The target is a carboxypeptidase regulatory-like domain-containing protein from Cytophagales. Its binding site spans several strands and the loops beside them, mixing aromatic, aliphatic and positively charged side chains.

Target sequence: MFKKVIYTLVALLGFTLCTQAQTAPQSIITGKITDENGTAIKAKIRLIDVAENKVIGEVNETTPSKEHHFEFKGNYQEGKYLMYVSAAGYMFYSTYIALDYSEKTPKILNIRLKKLK

The binder is a nanobody, numbered sequentially along its chain, and it starts as: QVQLVESGGGLVQAGGSLRLSCAASGFPSRIYFLYWYRQAPGKEREWVAAIETLEGETEYADSVKGRFTISRDNAKNTVYLQMNSLKPEDTAVYYCYVNQGRDYWGQGTQVTVSA

Predicted structure:
């Protein structure tokens, strides 16, 4: 059984905020963003809480690495999320993601973007 | 279930304007991105415009840039295509398309631009 970890983001605006979660944030979702040929693309990624219609995770620009171009780390609540990917000149891509920490993490999502034509 | 419904097509003279609407329903949330495509008789369907609705990113095909404007009304889950300075070569069936979990296509609306 995986330990459920709640990530509490401590913003410095909140000097009065108690540091709640001392548990290190865990990797929740990782993957690669490429074109149709497998070449890495600089992309923007957003993770959206579907119920709240709010962005709760952001990658402003992917960075290629040998294992993953993006990562969402943190203590996200279990539930349904929408992840979307945008890059100039490419079609937007999205997928629904169910976070269930009884399953193995991180979820690995490798995405090939199609050119706008 | 999930539906995309286009409206606003019709007959217009060259130089005129039309505004197309794409109303989305049955999605678990608001639409986050939408494309307009068009297909003239005997031609392949071609991309026209795209919008990401949360932050407002837009892109346009070169053939329509400067003449067409895509916009959204998130409260109504509706996306619009304002088409100005219409030309006979803009004559086509216009489709909205959403890829949000899977591919969704509308039924299309006919736009006819007469000389």
């Amino acid at each position: 059984m995986f330990k459920k970890v709640i990530y509490t983001l401590v913003a410095l605006l909140g000097f009065t905020l108690c540091t709640q979660a001392q548990t290190a944030p865990q990797s929740i979702i990782t993957g690669k963003i490429t074109d149709e040929n497998g070449t890495a693309i600089k992309a923007k990624i957003r993770l959206i809480d579907v119920a709240e219609n709010k962005v709760i995770g952001e990658v402003n620009e992917t960075t290629p690495s040998k294992e993953h171009h993006f990562e969402f780390k943190g203590n996200y609540q279990e539930g349904k999320y929408l992840m979307y990917v945008s890059a100039a000149g490419y079609m937007f891509y999205s997928t629904y993601i169910a976070l269930d920490y009884s399953e193995k993490t991180p979820k690995i999502l490798n995405i090939r973007l199609k050119k706008l034509k | 279930q999930v539906q995309l419904v286009e409206s606003g097509g019709g007959l217009v003279q060259a130089g005129g304007s039309l505004r197309l609407s794409c109303a989305a329903s049955g999605f678990p949330s608001r639409i986050y991105f939408l494309y307009w495509y068009r297909q003239a008789p005997g031609k392949e369907r071609e991309w026209v415009a795209a919008i990401e609705t949360l932050e407002g990113e837009t892109e346009y095909a070169d053939s329509v840039k400067g003449r067409f404007t895509i916009s959204r009304d998130n409260a109504k889950n509706t996306v619009y295509l304002q088409m100005n300075s219409l030309k006979p070569e803009d004559t086509a069936v216009y489709y909205c398309y959403v890829n949000q979990g899977r591919d969704y296509w509308g039924q299309g609306t006919q736009v006819t631009v007469s000389a």

Nothing here is measured in a laboratory: all structures and binding outcomes are computed predictions. Each round makes swaps in the reference, the best design so far. Residues are the nanobody's unless marked as the target's.

In CDR1, Y32 rests against target I48 and L82 and hydrogen-bonds to target N53. In CDR2, E55 forms salt bridges with target K44 and R46. Is predicted binding enhanced by Y32->G + E55->N?

No, it is diminished, and no reliable pose emerges. Losing the ring, the charge or both could be responsible.

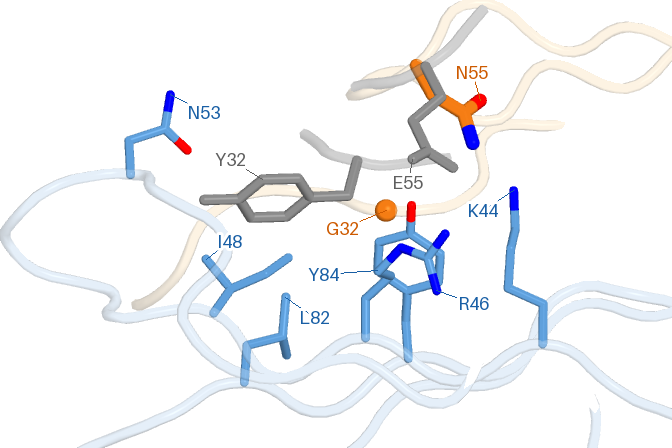
Y32->G + E55->N laid onto the earlier pose near target K44, R46, I48 and N53, with old side chains gray, new ones orange and target residues blue. In every panel, a dashed line is a polar contact in that particular model; some don't hold up in repeat predictions, and the text doesn't count them.

F33 in CDR1 lies against target F92 and S94, while E52 in CDR2 touches target F92 and hydrogen-bonds to target Y84. Is F33->T + E52->I a stronger or weaker predicted binder than the reference?

Weaker, with an uncertain pose. Threonine probably covers less surface, and isoleucine's side chain cannot hydrogen-bond.

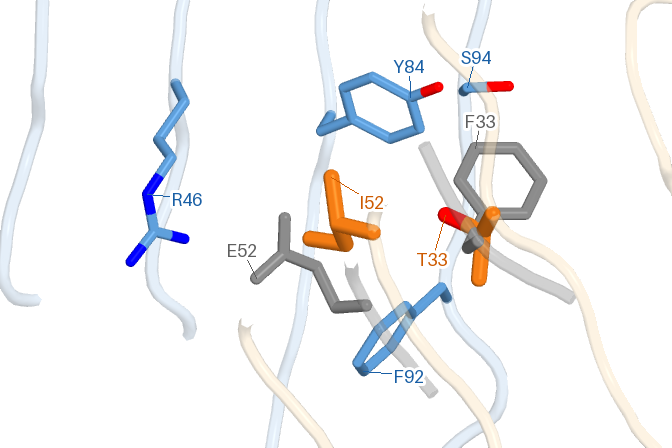
F33->T + E52->I with target Y84, F92 and S94.

E55 pairs with target K44 and R46, and G101 in CDR3 only grazes target S94 and Y96. True or false: E55->D + G101->L weakens predicted binding.

False, it strengthens it, and this variant becomes the reference. D55 keeps the salt bridges, while L101 settles against target T95 and Y96. The added nonpolar contact is a plausible cause, though neither swap is tested alone.

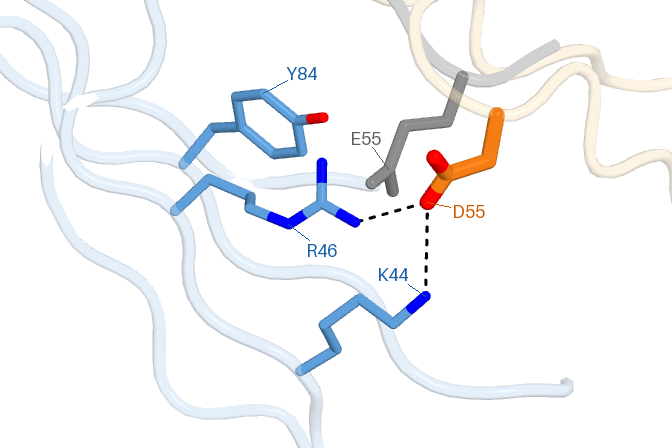
E55->D with target K44, R46 and Y84.

Does D55->N + L101->F enhance predicted binding, given that D55 holds those salt bridges and L101 meets target T95 and Y96?

No, it diminishes it. Neutral N55 only brushes target R46 and Y84, and F101 keeps target Y96 but loses T95. Charge likely matters at 55, and a flat ring may fit poorly at 101.

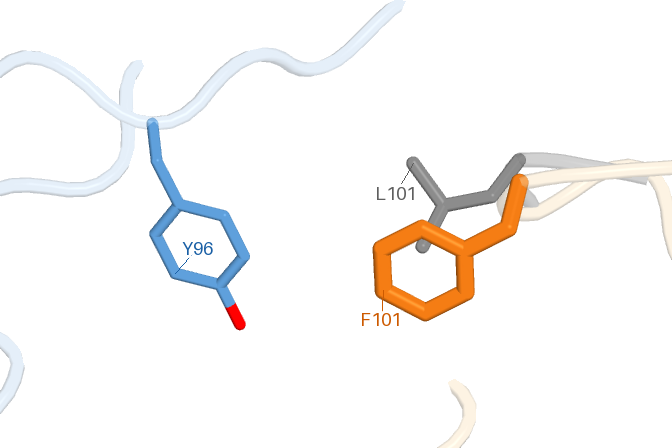
L101->F with target Y96, the old binder laid onto the new pose.

In CDR1, R30 touches target N53, while Y35 nestles against target M91, F92 and L116 and hydrogen-bonds to the target's F92 backbone. Is R30->L + Y35->G predicted to bind more strongly or more weakly?

Much more weakly. L30 still reaches target N53, but G35 hardly meets target F92. The pose shifts, and framework W47 loses target K117. Removing tyrosine probably hollows out the interface.

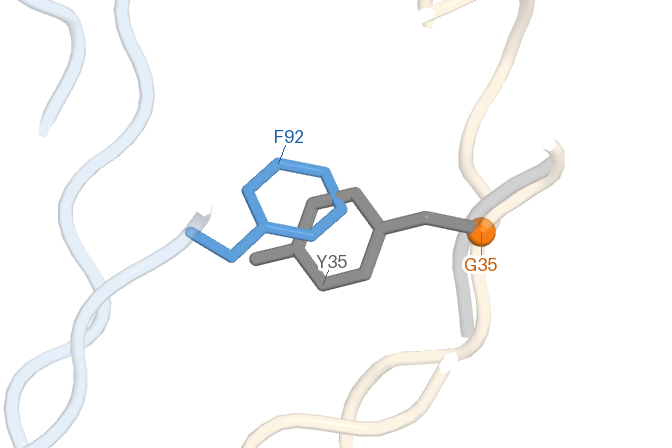
Y35->G with target F92, the old binder laid onto the new pose.

Y32 and Y35 hydrogen-bond to target N53 and F92, respectively, and both bury their rings. True or false: Y32->L + Y35->F makes a weaker predicted binder.

True, far weaker, with no dependable pose. Both replacements are hydrophobic but lack a hydroxyl, suggesting that nonpolar bulk is not enough.

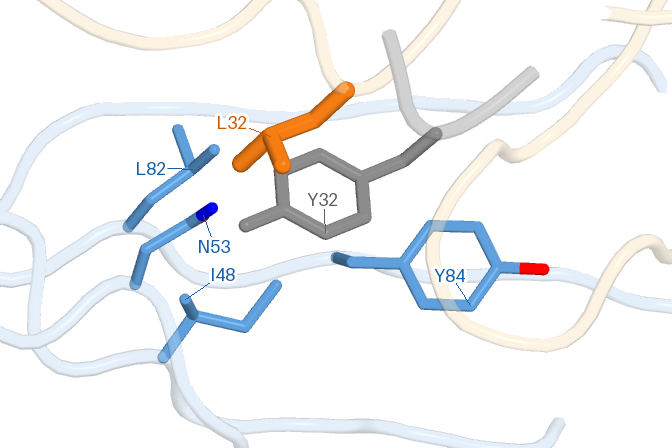
Y32->L with target I48, N53, L82 and Y84.

Is predicted binding enhanced by Y32->F + Y35->F, which keeps both rings but removes the hydroxyls that bond to target N53 and F92?

No, it is greatly diminished. F32 contacts target I48, V50, N53 and L82, but F35 retains only target F92. Both hydrogen bonds vanish, as does E52's to target Y84. At least one hydroxyl appears important.

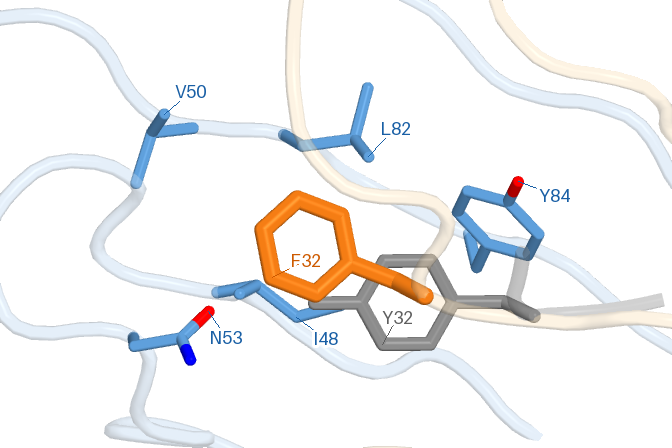
Y32->F with target I48, V50, N53 and L82.

A50 in CDR2 grazes target F92, and Y97 in CDR3 now only grazes target M91. Is A50->F + Y97->S a stronger or weaker predicted binder?

Much weaker. F50 presses on target F92, S97 makes no lasting contact, and E52 loses target Y84. The new ring may crowd its neighbours, or Y97 may support the nanobody's own structure.

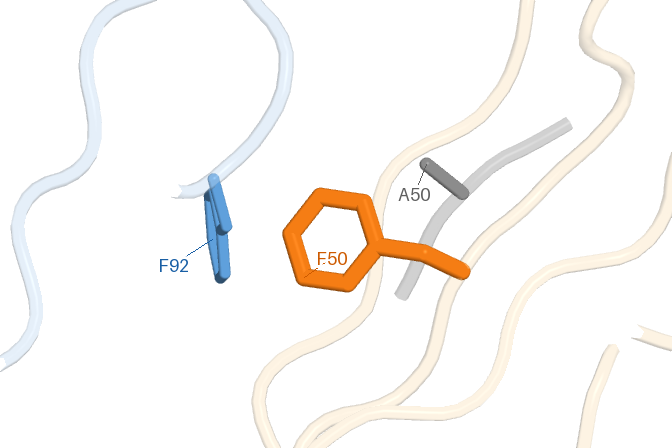
A50->F with target F92.

R30 touches target N53, and L101 lies against target T95 and Y96. True or false: R30->P + L101->G weakens predicted binding.

True. P30 keeps its contact, whereas G101 merely skims target Y96. This fits a useful role for leucine, though proline could also strain CDR1.

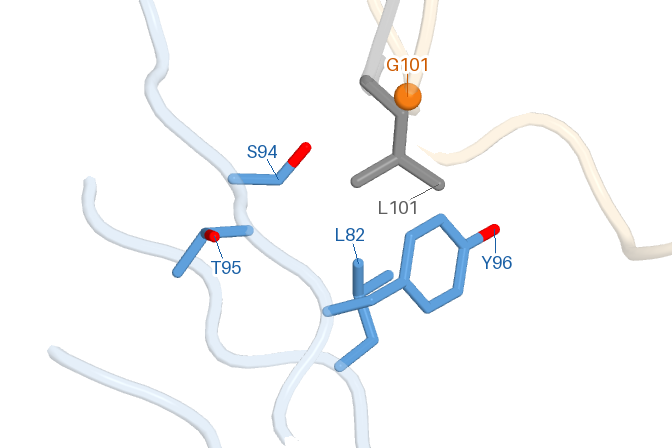
L101->G with target L82, S94, T95 and Y96.

Y35 engages target M91, F92 and L116, while I51 in CDR2 scarcely reaches target F92. Does Y35->F + I51->W enhance predicted binding?

No, it falls sharply. F35 again keeps only target F92, without the hydrogen bond, W51 adds no contact, and W47 loses target K117. Every Y35->F variant so far fares badly, implicating the hydroxyl, although each carries another swap.

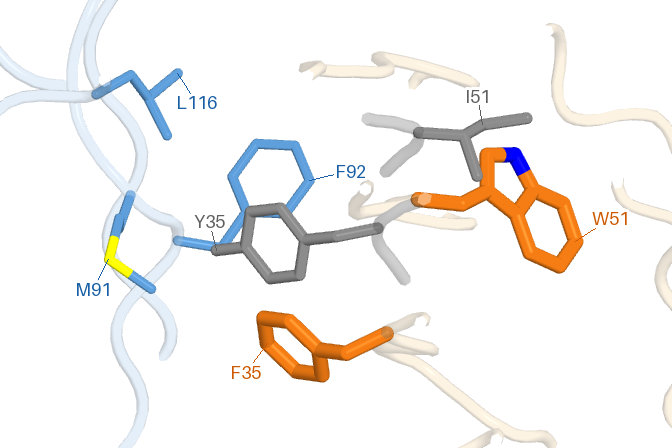
Y35->F + I51->W with target M91, F92 and L116.

Neither R102 nor D103 in CDR3 touches the target consistently. Is R102->G + D103->N a stronger or weaker predicted binder?

Much stronger, and it becomes the reference. The new residues make no lasting contact either, so direct contacts do not explain the gain. Elsewhere, framework Y37 and CDR3's N99 gain hydrogen bonds to the backbone of target K117 and F92, respectively, while W47 loses its backbone bond to target K117. Perhaps glycine lets CDR3 settle differently.

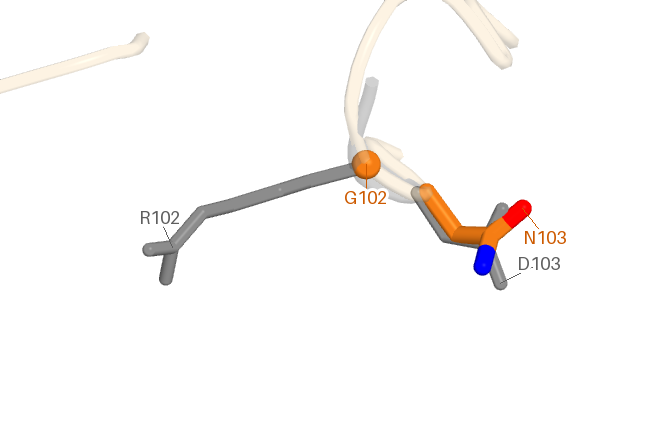
R102->G + D103->N, with no target residue close enough to be drawn.

F33 now contacts target Y84, F92 and S94. L101 contacts target L82, T95 and Y96, and its backbone bonds to target S94. True or false: F33->W + L101->Y weakens predicted binding.

True, by a wide margin. W33 adds target Y93, but Y101 only brushes target Y96, and the new Y37 and N99 bonds disappear. The larger rings may prevent close seating.

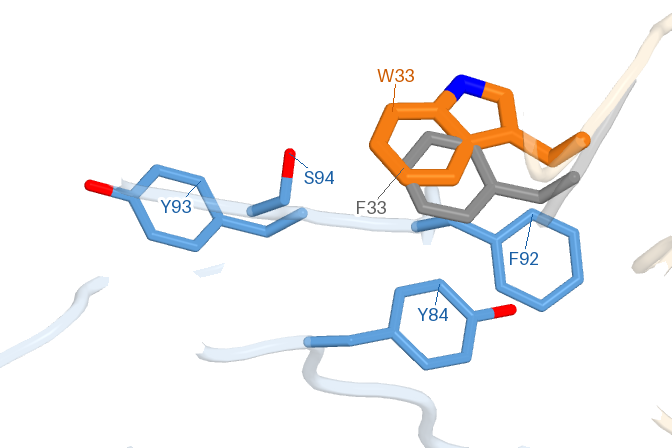
F33->W with target Y84, F92, Y93 and S94.

Y32 covers target I48, L82 and Y84 and bonds to target N53, while F33 covers target Y84, F92 and S94. Is predicted binding enhanced by Y32->S + F33->Q?

No, it drops steeply. S32 hardly touches target Y84, and Q33 keeps only target F92. Although E52 gains a salt bridge to target R46, polar replacements apparently cannot make up for the lost rings.

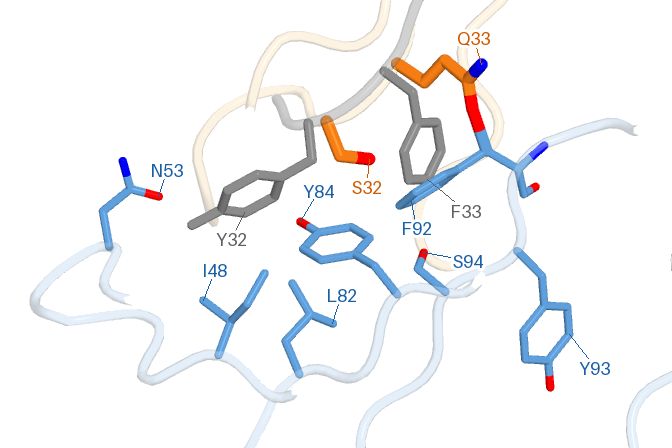
Y32->S + F33->Q with target I48, L82, Y84, F92 and S94.

I51 grazes target F92, and L101 sits against target L82, T95 and Y96. Is I51->L + L101->I a stronger or weaker predicted binder?

Neither; it is about on par, so the reference stays. L51 remains peripheral, and I101 preserves leucine's contacts and backbone bond, though Y37's bond is lost. Similar size and chemistry probably explain the tolerance.

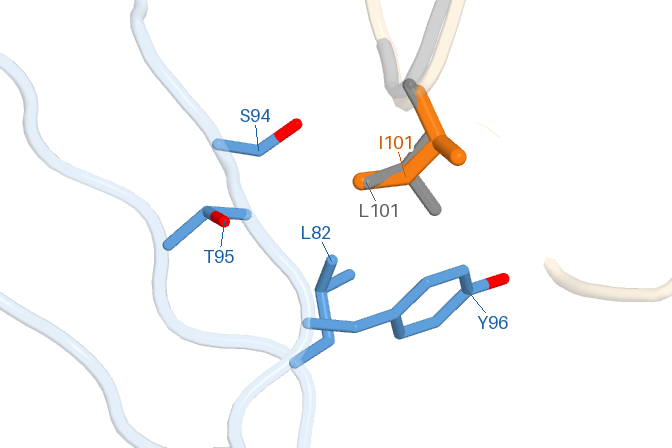
L101->I with target L82, S94, T95 and Y96.

Y32 and E52 both touch target Y84, and they hydrogen-bond to target N53 and Y84, respectively. True or false: Y32->T + E52->Y makes a weaker predicted binder.

True, far weaker, and no pose is trustworthy. Threonine likely falls short of tyrosine's reach, while a ring at 52 may be too bulky.

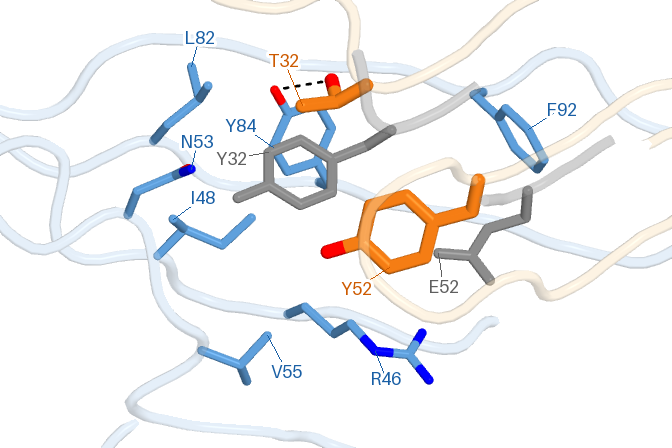
Y32->T + E52->Y with target I48, N53, Y84 and F92.

Y97 skims target M91, and N99 hydrogen-bonds to the target's F92 backbone. Does Y97->D + N99->F enhance predicted binding?

No, it is greatly diminished, and the pose is unresolved. Phenylalanine cannot make asparagine's bond, and aspartate may be ill suited beside a nonpolar methionine.

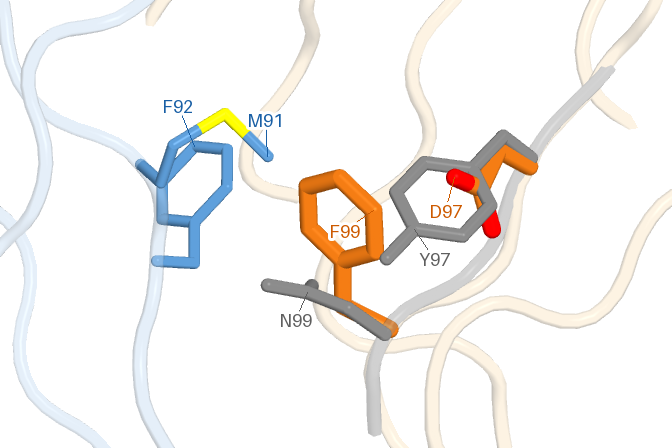
Y97->D + N99->F laid onto the earlier pose, with target M91 and F92.

F33 meets target Y84, F92 and S94, and L54 in CDR2 leans on target R46. Is F33->L + L54->G a stronger or weaker predicted binder?

Much weaker. L33 keeps the same partners, but G54 loses contact, and R30, Y35 and Y37 let go of target N53, L116 and K117, respectively. Smaller side chains may loosen the whole fit.

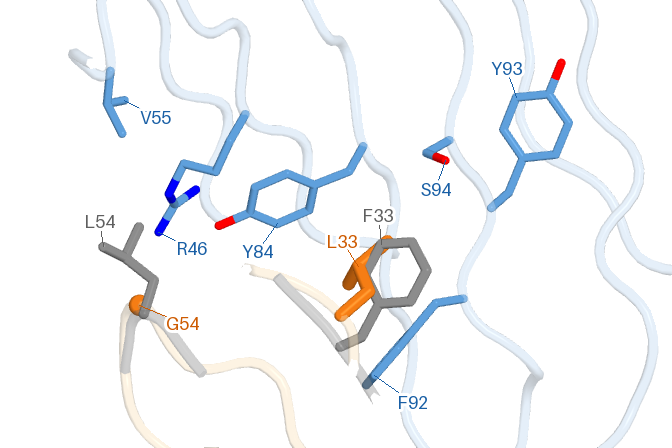
F33->L + L54->G with target R46, Y84, F92 and S94.

The best design overall carries E55->D + G101->L + R102->G + D103->N. It is predicted to bind far better than the start, with a confidently modelled interface.

Final sequence: QVQLVESGGGLVQAGGSLRLSCAASGFPSRIYFLYWYRQAPGKEREWVAAIETLDGETEYADSVKGRFTISRDNAKNTVYLQMNSLKPEDTAVYYCYVNQLGNYWGQGTQVTVSA

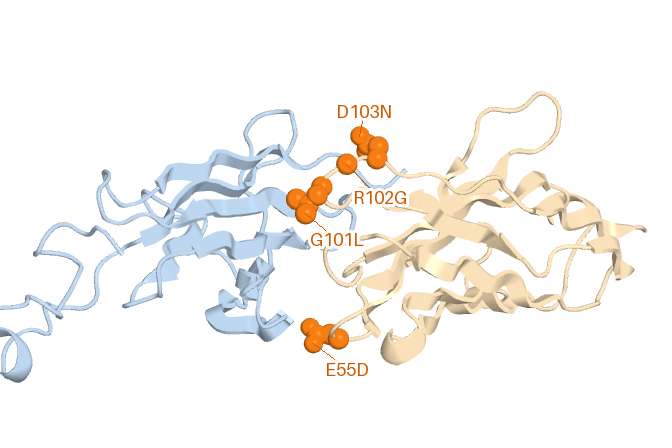
The final complex, with the target pale blue, the binder pale orange and side chains that differ from the start as orange spheres.

The predictions favor an aromatic core in CDR1: Y32 against target I48, L82 and Y84 with a bond to target N53, F33 over target F92, and Y35 bonding to that residue's backbone. Around it, they favor E52 at target Y84, L54 against target R46, and acidic side chains at 55 and 57 facing the target's K44 and R46 patch. In CDR3, they favor hydrogen-bonding N99, leucine or isoleucine at 101 against target T95 and Y96, and the G102 and N103 pair.

Since swaps come in pairs, individual roles remain inferences. The predictions argue against stripping the CDR1 tyrosines of their hydroxyls, neutralizing 55, replacing F33 or Y97, adding rings at 50 to 52, or placing glycine or an aromatic residue at 101.